Our target is a sterol carrier family protein from an unclassified Bifidobacterium, or possibly one domain of it. The site of interest spans strands, loops and helices, and mixes charged side chains with nonpolar ones.

Here is the target: MAAIREQDISKGMAALDQWRKATEAHRGEPLEARLTFSPSGMPRNTWAMAVRYSLYLLENKAPGPGVEVRVAPWGAVKILDGPASDPHNLTPPDVIELEPDVWLRLACGLTKWSEEKDAGRISAIIGERDDLSALLPLD

And here is the starting binder, a nanobody: EVQLVESGGGLVQPGRSLTLSCAASGFTVRTNFMGWYRQAPGKQRELVAAISLLITYYADSVKGRFTISRDNAKNSIYLQMNSLRPEDTALYYCAAAEKFIDEPDYWGQGTQVTVSS

A model of the two together, with the target as the first chain:
Amino acid sequence: MAAIREQDISKGMAALDQWRKATEAHRGEPLEARLTFSPSGMPRNTWAMAVRYSLYLLENKAPGPGVEVRVAPWGAVKILDGPASDPHNLTPPDVIELEPDVWLRLACGLTKWSEEKDAGRISAIIGERDDLSALLPLD
Amino acid sequence: EVQLVESGGGLVQPGRSLTLSCAASGFTVRTNFMGWYRQAPGKQRELVAAISLLITYYADSVKGRFTISRDNAKNSIYLQMNSLRPEDTALYYCAAAEKFIDEPDYWGQGTQVTVSS
Repeated sequence: MAAIREQDISKGMAALDQWRKATEAHRGEPLEARLTFSPSGMPRNTWAMAVRYSLYLLENKAPGPGVEVRVAPWGAVKILDGPASDPHNLTPPDVIELEPDVWLRLACGLTKWSEEKDAGRISAIIGERDDLSALLPLD
Repeated sequence: EVQLVESGGGLVQPGRSLTLSCAASGFTVRTNFMGWYRQAPGKQRELVAAISLLITYYADSVKGRFTISRDNAKNSIYLQMNSLRPEDTALYYCAAAEKFIDEPDYWGQGTQVTVSS
């Protein structure tokens, strides 16, 4: 189950690079400014491709069925070791859910996992694996 | 086998409210992407609202007027549509996705909403 379609990888790489470039002017800003960064004027498809490509990088870095990382509405992946979940059964998955700007700030390294989590920006965590800091940022 | 069954469409006057329901079977709404799309005559189908575990998304044209919600016990999602306008007239579809809500894996048959005097 790939986070991004193969034909979209080039678009995904370019979209994440565009998002990363948007963060460059903000890296020296105070934490509160970095935590609120979200680029204006970026097309919906660029957001979607940046999310999907960054999740693809995460999947490659930490493959496994154990934890579903969701960045609604654009995409999701499963990562890390553990028992798989099945959306057709009543067994709940381990889940980490966050908004696209939160995720992309983390993926691009504008903010750290602990900074977003301590600010209450991680929308949901279900399960014991609740710290992605070792996997971030993504290249 | 996944089934999505919409209900609650109808004819309403501008400014009034309507609630759409979508009952899912073979697919757990609690932990998957669910959404509402609409298609007006002569237009492309568009994402109106989406819900995952706790995150909701709304199209700009409906933000502040529409609310998506979920009832896990009934394995159902809802769309509360307030302050309806004639341009909200469309066939409304329930949609579900395992990965990308803007490329849904499953669709309902749709329920018609008509907003006119």

Every structure and outcome here came from a prediction, and none from an experiment. Numbering is sequential along each chain, with no antibody scheme. Edits were always in the binder, and each mutant faced the best design so far, the incumbent.

## Mutant 1: T31Q+K99Y

We began with Thr31 in CDR1 and Lys99 in CDR3, whose partners were unknown because the starting binder could not be placed reliably. The predicted interaction was essentially unaffected. The mutant's placement was uncertain too, and the start remained the incumbent.

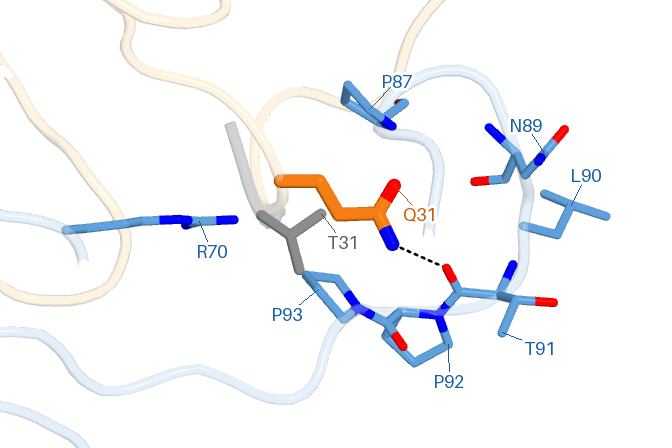
T31Q near target Arg70 and Pro93, with the old side chain gray, the new one orange and target residues blue. Only one of the repeated predictions is pictured each time, with dashes for its possible hydrogen bonds; a bond that most other predictions lack is treated as absent in the text.

## Mutant 2: L53M+K99M

Methionine replaced Leu53 in CDR2 and Lys99, neither with known contacts. Expected affinity decreased, and the edits were dropped. There was no dependable structure to say why.

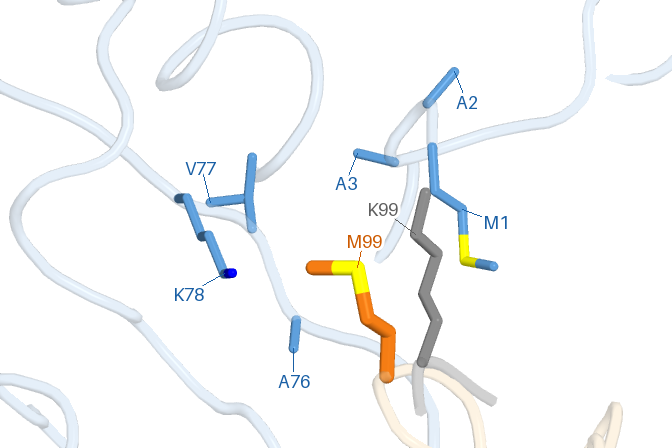
K99M near target Met1, Ala76 and Lys78.

## Mutant 3: F33R+I101D

Charges replaced the hydrophobic Phe33 in CDR1 and Ile101 in CDR3. The pair was worth a look because such different chemistry hardly moved predicted binding. Perhaps there was little interface to lose, since neither design docked convincingly. The incumbent stayed.

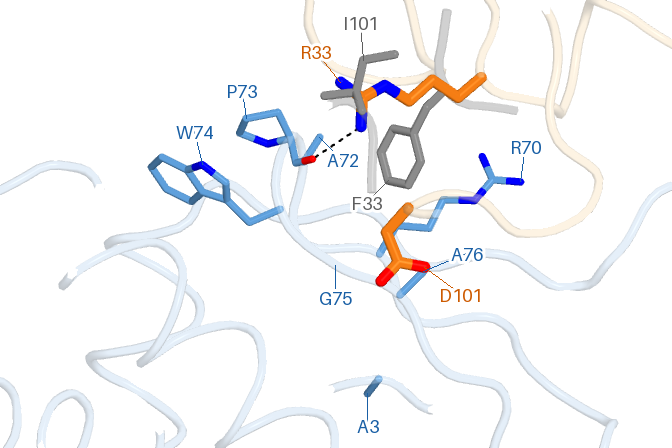
F33R+I101D near target Arg70, Pro73 and Trp74.

## Mutant 4: K99S+F100S

Serines replaced Lys99 and Phe100, bulky CDR3 neighbours with no assignable contacts. This boosted predicted affinity and gave us a new incumbent.

A credible complex now appeared. Ser99 formed backbone-to-backbone hydrogen bonds with target Gly75 and Ala76, while Ser100 rested against target Arg52 and Trp74 and hydrogen-bonded to the latter's backbone. Less bulk may have let the loop reach the target strand, though neither edit was tested alone.

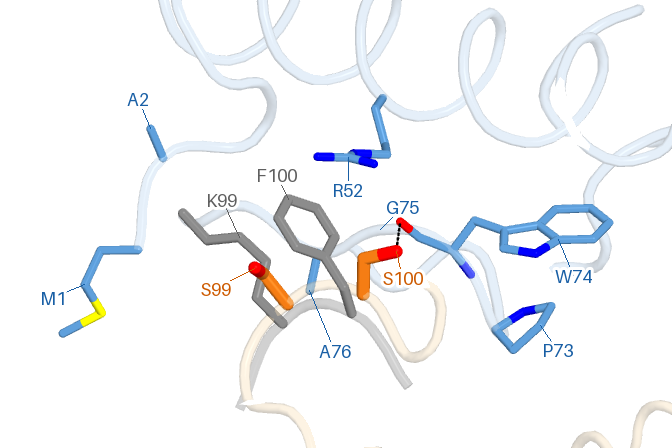
K99S+F100S near target Arg52, Trp74, Gly75 and Ala76.

## Mutant 5: L53D+S99H

Leu53 had touched target Ile126 and bonded through its backbone to target Glu97, while Ser99 paired with the strand. The modelled mutant performed worse than the incumbent.

His99 kept the pairing and reached target Met1, but Asp53 sat near Glu97, and binder Ile55 lost its hold on target Glu97 and Ser123. Repulsion between the acids was a plausible cause.

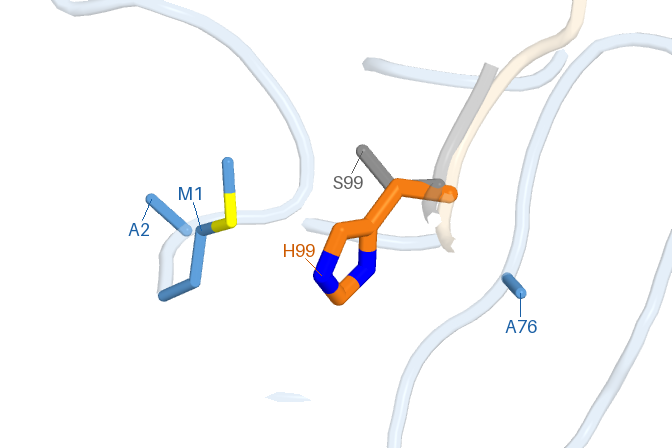
S99H near target Met1, Ala2 and Ala76.

## Mutant 6: L53R

Arginine alone replaced Leu53, beside target Glu97 and Ile126. The predicted interaction suffered badly, and the binder could no longer be placed with confidence. In this background, the long cation may have been hard to accommodate near target Arg70.

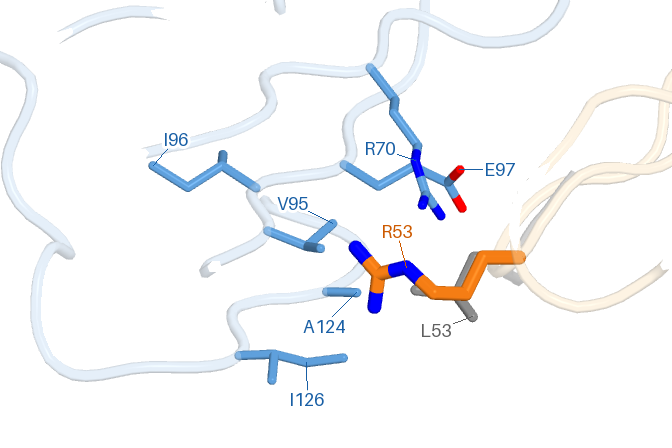
L53R laid onto the earlier design's pose, near target Arg70, Glu97 and Ile126.

## Mutant 7: S52Y+E103G

Ser52 in CDR2 had hydrogen-bonded to target Glu97, and Glu103 in CDR3 had formed salt bridges with target Arg5 and Arg52. With these edits, expected affinity fell sharply.

No reliable complex remained. Tyrosine may have crowded a tight polar spot, and glycine cannot form salt bridges, so either could have been responsible.

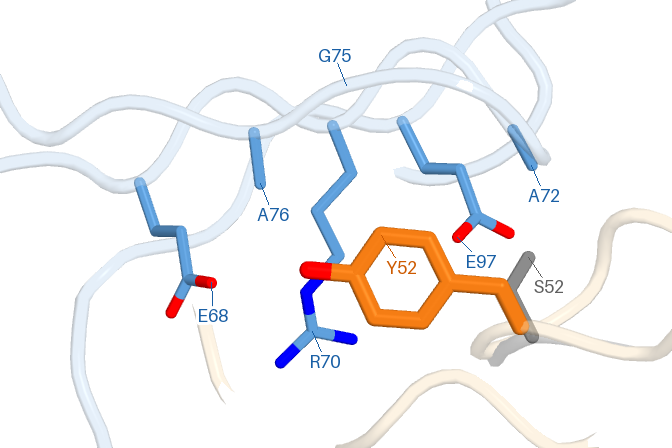
S52Y laid onto the earlier design's pose, near target Arg70 and Glu97.

## Mutant 8: L54D+I101L

Leu54 in CDR2 had touched target Ala124 and bonded through its backbone to Glu97. Ile101 had met target Pro73 through packing and a backbone hydrogen bond. The pair deserved a look because it improved predicted binding, and it was carried forward.

Asp54 and Leu101 kept the same contacts, which left the gain unexplained.

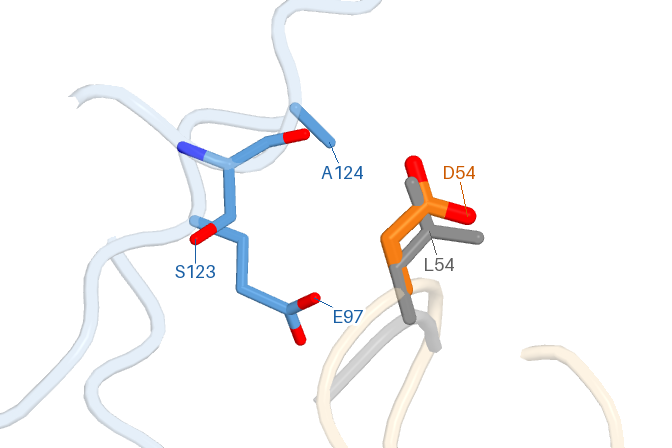
L54D near target Glu97, Ser123 and Ala124.

## Mutant 9: S100M

Methionine replaced Ser100, which had touched target Arg52 and bonded to the Trp74 backbone. The edit compromised computed affinity.

Met100 lay against target Arg52 and Gly75, but the hydrogen bond was gone. Although binder Thr31 gained target Pro93, binder Phe33 lost Pro73 and Gly75, and binder Ser99 lost its bond to Gly75. The longer side chain probably displaced its neighbours.

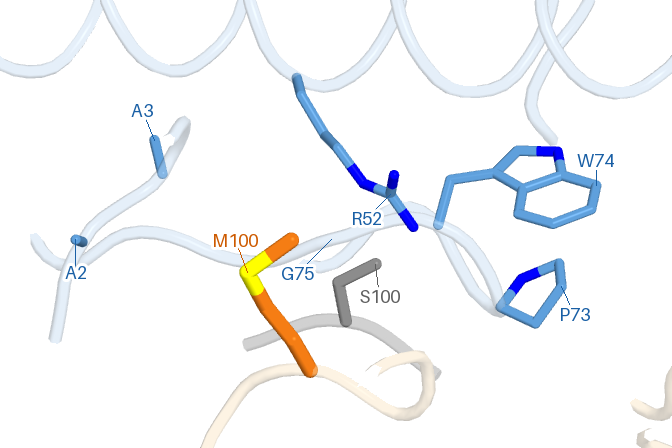
S100M near target Arg52, Trp74 and Gly75.

## Mutant 10: F33L

Leucine replaced Phe33, whose ring had covered target Arg70, Ala72, Pro73, Gly75 and Ala76. This form was predicted to bind less well than the incumbent.

Leu33 retained only Ala72 and Pro73, suggesting that this surface suited a broad, flat ring.

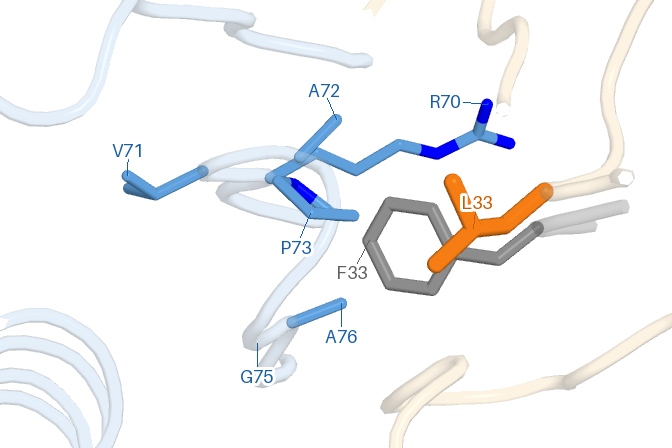
F33L near target Arg70, Ala72, Pro73 and Ala76.

## Mutant 11: L53N+E103G

Leu53 by now touched target Val95 as well as Glu97, while Glu103 still bridged to target Arg5 and Arg52. With both replaced, the modelled interaction suffered greatly.

The placement became uncertain, as in the earlier mutant containing E103G. That pointed toward the lost salt bridges without isolating them.

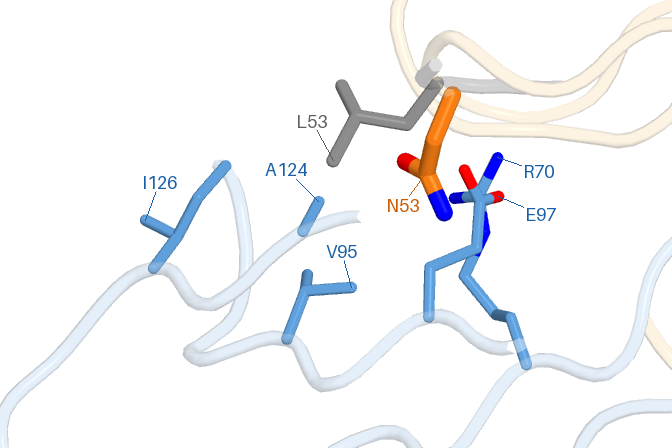
L53N laid onto the earlier design's pose, near target Val95 and Glu97.

## Mutant 12: E98R

This edit reversed the charge of Glu98 in CDR3, which had only grazed target Met1, Glu68 and Ala76. Expected affinity stayed about level, and the incumbent was retained.

Arg98 merely brushed Ala76, and binder Ser100 slipped off target Arg52. Charge seemed to matter little at this peripheral position.

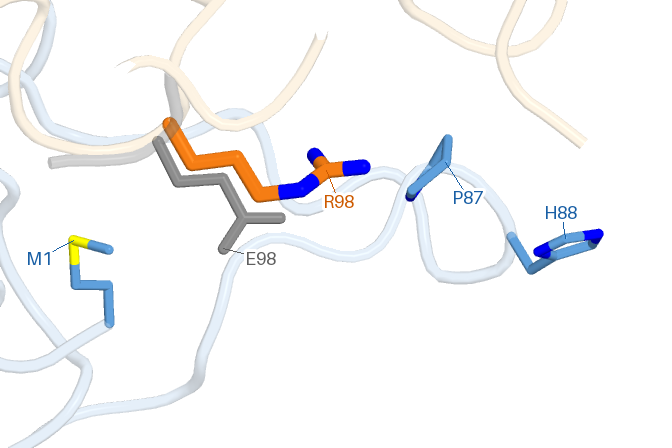
E98R near target Met1, Pro87 and His88.

## Mutant 13: L53F+E103K

Phenylalanine replaced Leu53 beside target Val95, and lysine replaced Glu103, the partner of target Arg5 and Arg52. The pair merited a look because it severely impaired predicted binding.

Phe53 spread across target Arg70, Val95, Glu97 and Ile126, but Lys103 put a positive charge beside Arg5. Trading salt bridges for repulsion probably outweighed any added packing.

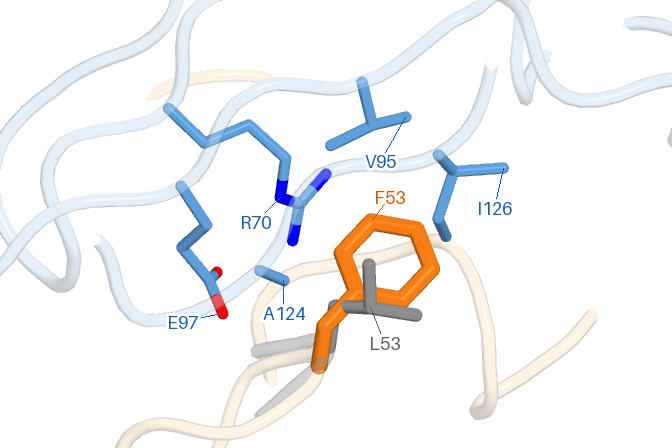
L53F near target Arg70, Val95, Glu97 and Ile126.

## Mutant 14: F33L+I55D

Phe33 had covered the patch around target Pro73. Ile55 in CDR2 had nestled among target Ala72, Glu97, Leu98 and Glu99. Replacing both heavily compromised computed affinity.

No trustworthy arrangement emerged. F33L had been costly alone, and an aspartate between the target's glutamates likely added to the damage.

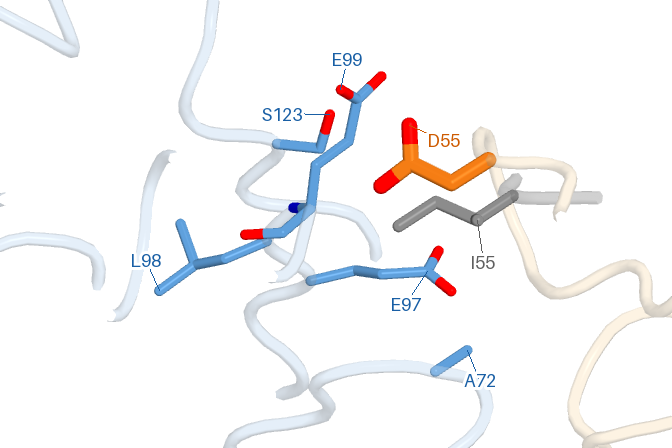
I55D near target Ala72, Glu97, Leu98 and Glu99.

## Mutant 15: E98V

Valine replaced Glu98, with its faint contacts to target Met1, Glu68 and Ala76. In the prediction, this form performed far worse than the incumbent.

Val98 met target Pro87. Despite small gains elsewhere, binder Phe33, Ser99 and Ser100 lost contacts with target Pro73, Gly75 and Arg52, respectively. Since arginine had been tolerated, valine's branching near the backbone may have distorted CDR3.

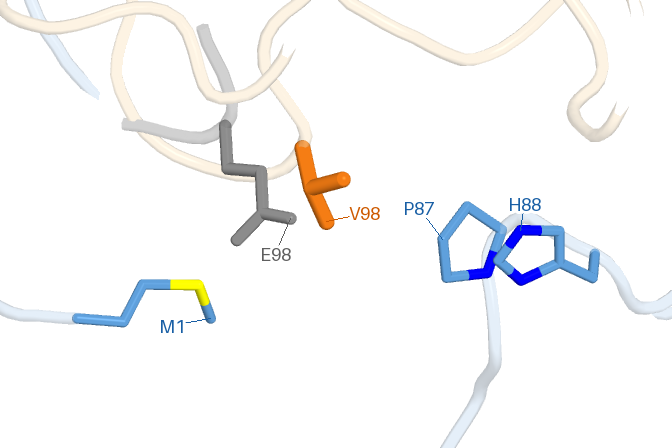
E98V near target Met1, Pro87 and His88.

## Mutant 16: L53R+S99K

Leu53 had contacted target Val95 and Glu97, and Ser99 target Met1, Gly75 and Ala76. With arginine and lysine in their places, the predicted interaction benefited, and this mutant became the incumbent.

Arg53 lay along Val95 and Glu97, though near the like-charged target Arg70. Lys99, the starting residue, kept Met1 and the backbone bond to Ala76. These contacts did not clearly explain the gain. L53R alone had been very damaging earlier, so Lys99, or the intervening Asp54 and Leu101, presumably changed its context.

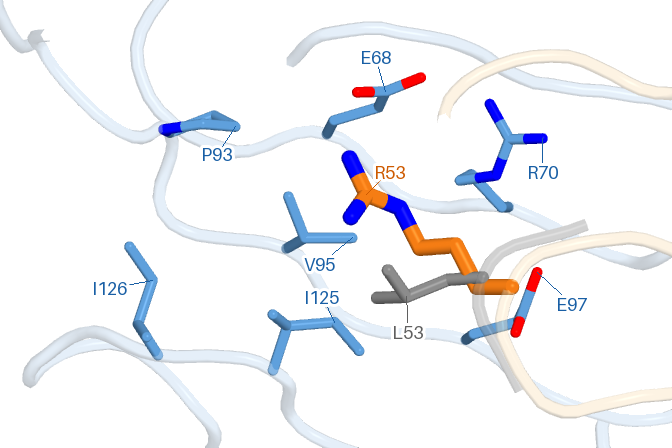
L53R near target Arg70, Val95 and Glu97.

## Mutant 17: S100T

Threonine replaced Ser100, which now only hydrogen-bonded to the backbone of target Trp74. Expected affinity increased, and the edit was kept.

Thr100 preserved that bond and regained target Arg52, while the binder's framework Leu47 reached target Pro73. An extra methyl group apparently added packing without sacrificing the hydroxyl, which methionine and phenylalanine lacked.

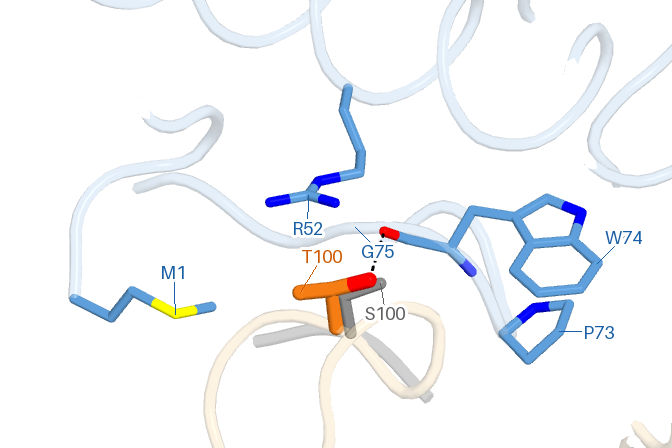
S100T near target Arg52, Pro73 and Trp74.

## What the predictions favored

That mutant was the best overall, predicted to bind far better than the start, from which it differed by L53R+L54D+F100T+I101L.

Here is its sequence: EVQLVESGGGLVQPGRSLTLSCAASGFTVRTNFMGWYRQAPGKQRELVAAISRDITYYADSVKGRFTISRDNAKNSIYLQMNSLRPEDTALYYCAAAEKTLDEPDYWGQGTQVTVSS

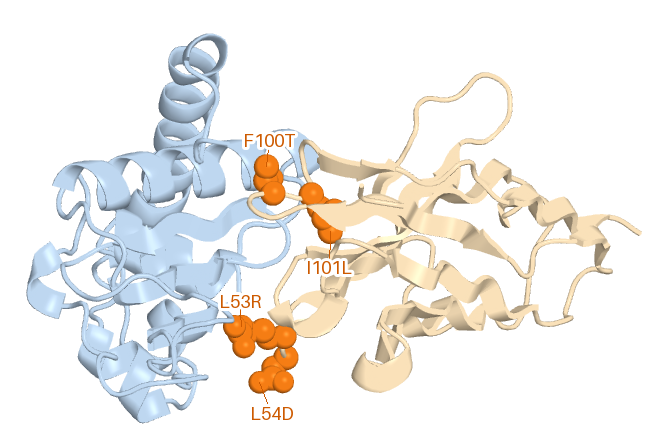
The whole final complex, with the target pale blue, the binder pale orange and side chains that differ from the start as orange spheres.

So what did this target want? In CDR3, the predictions favored backbone bonds from positions 99 and 101 to target Ala76 and Pro73, with a small hydroxyl-bearing residue at 100, preferably threonine. They also favored acids facing the target's arginines: binder Glu103 bridged to Arg5 and Arg52, and binder Asp102, never varied, to Arg44 and Arg52.

Elsewhere in the binder, they favored an aromatic ring at 33 over target Pro73. Paired edits suggested keeping a small polar residue at 52 and a hydrophobic one at 55, both beside target Glu97. Arginine at 53 was favored only in the right company.

The changes to avoid, on these predictions, were bulk at 100, valine at 98 and loss of the ring at 33. With less certainty about individual blame, the same went for acids at 53 or 55 and for removing or reversing the negative charge at 103.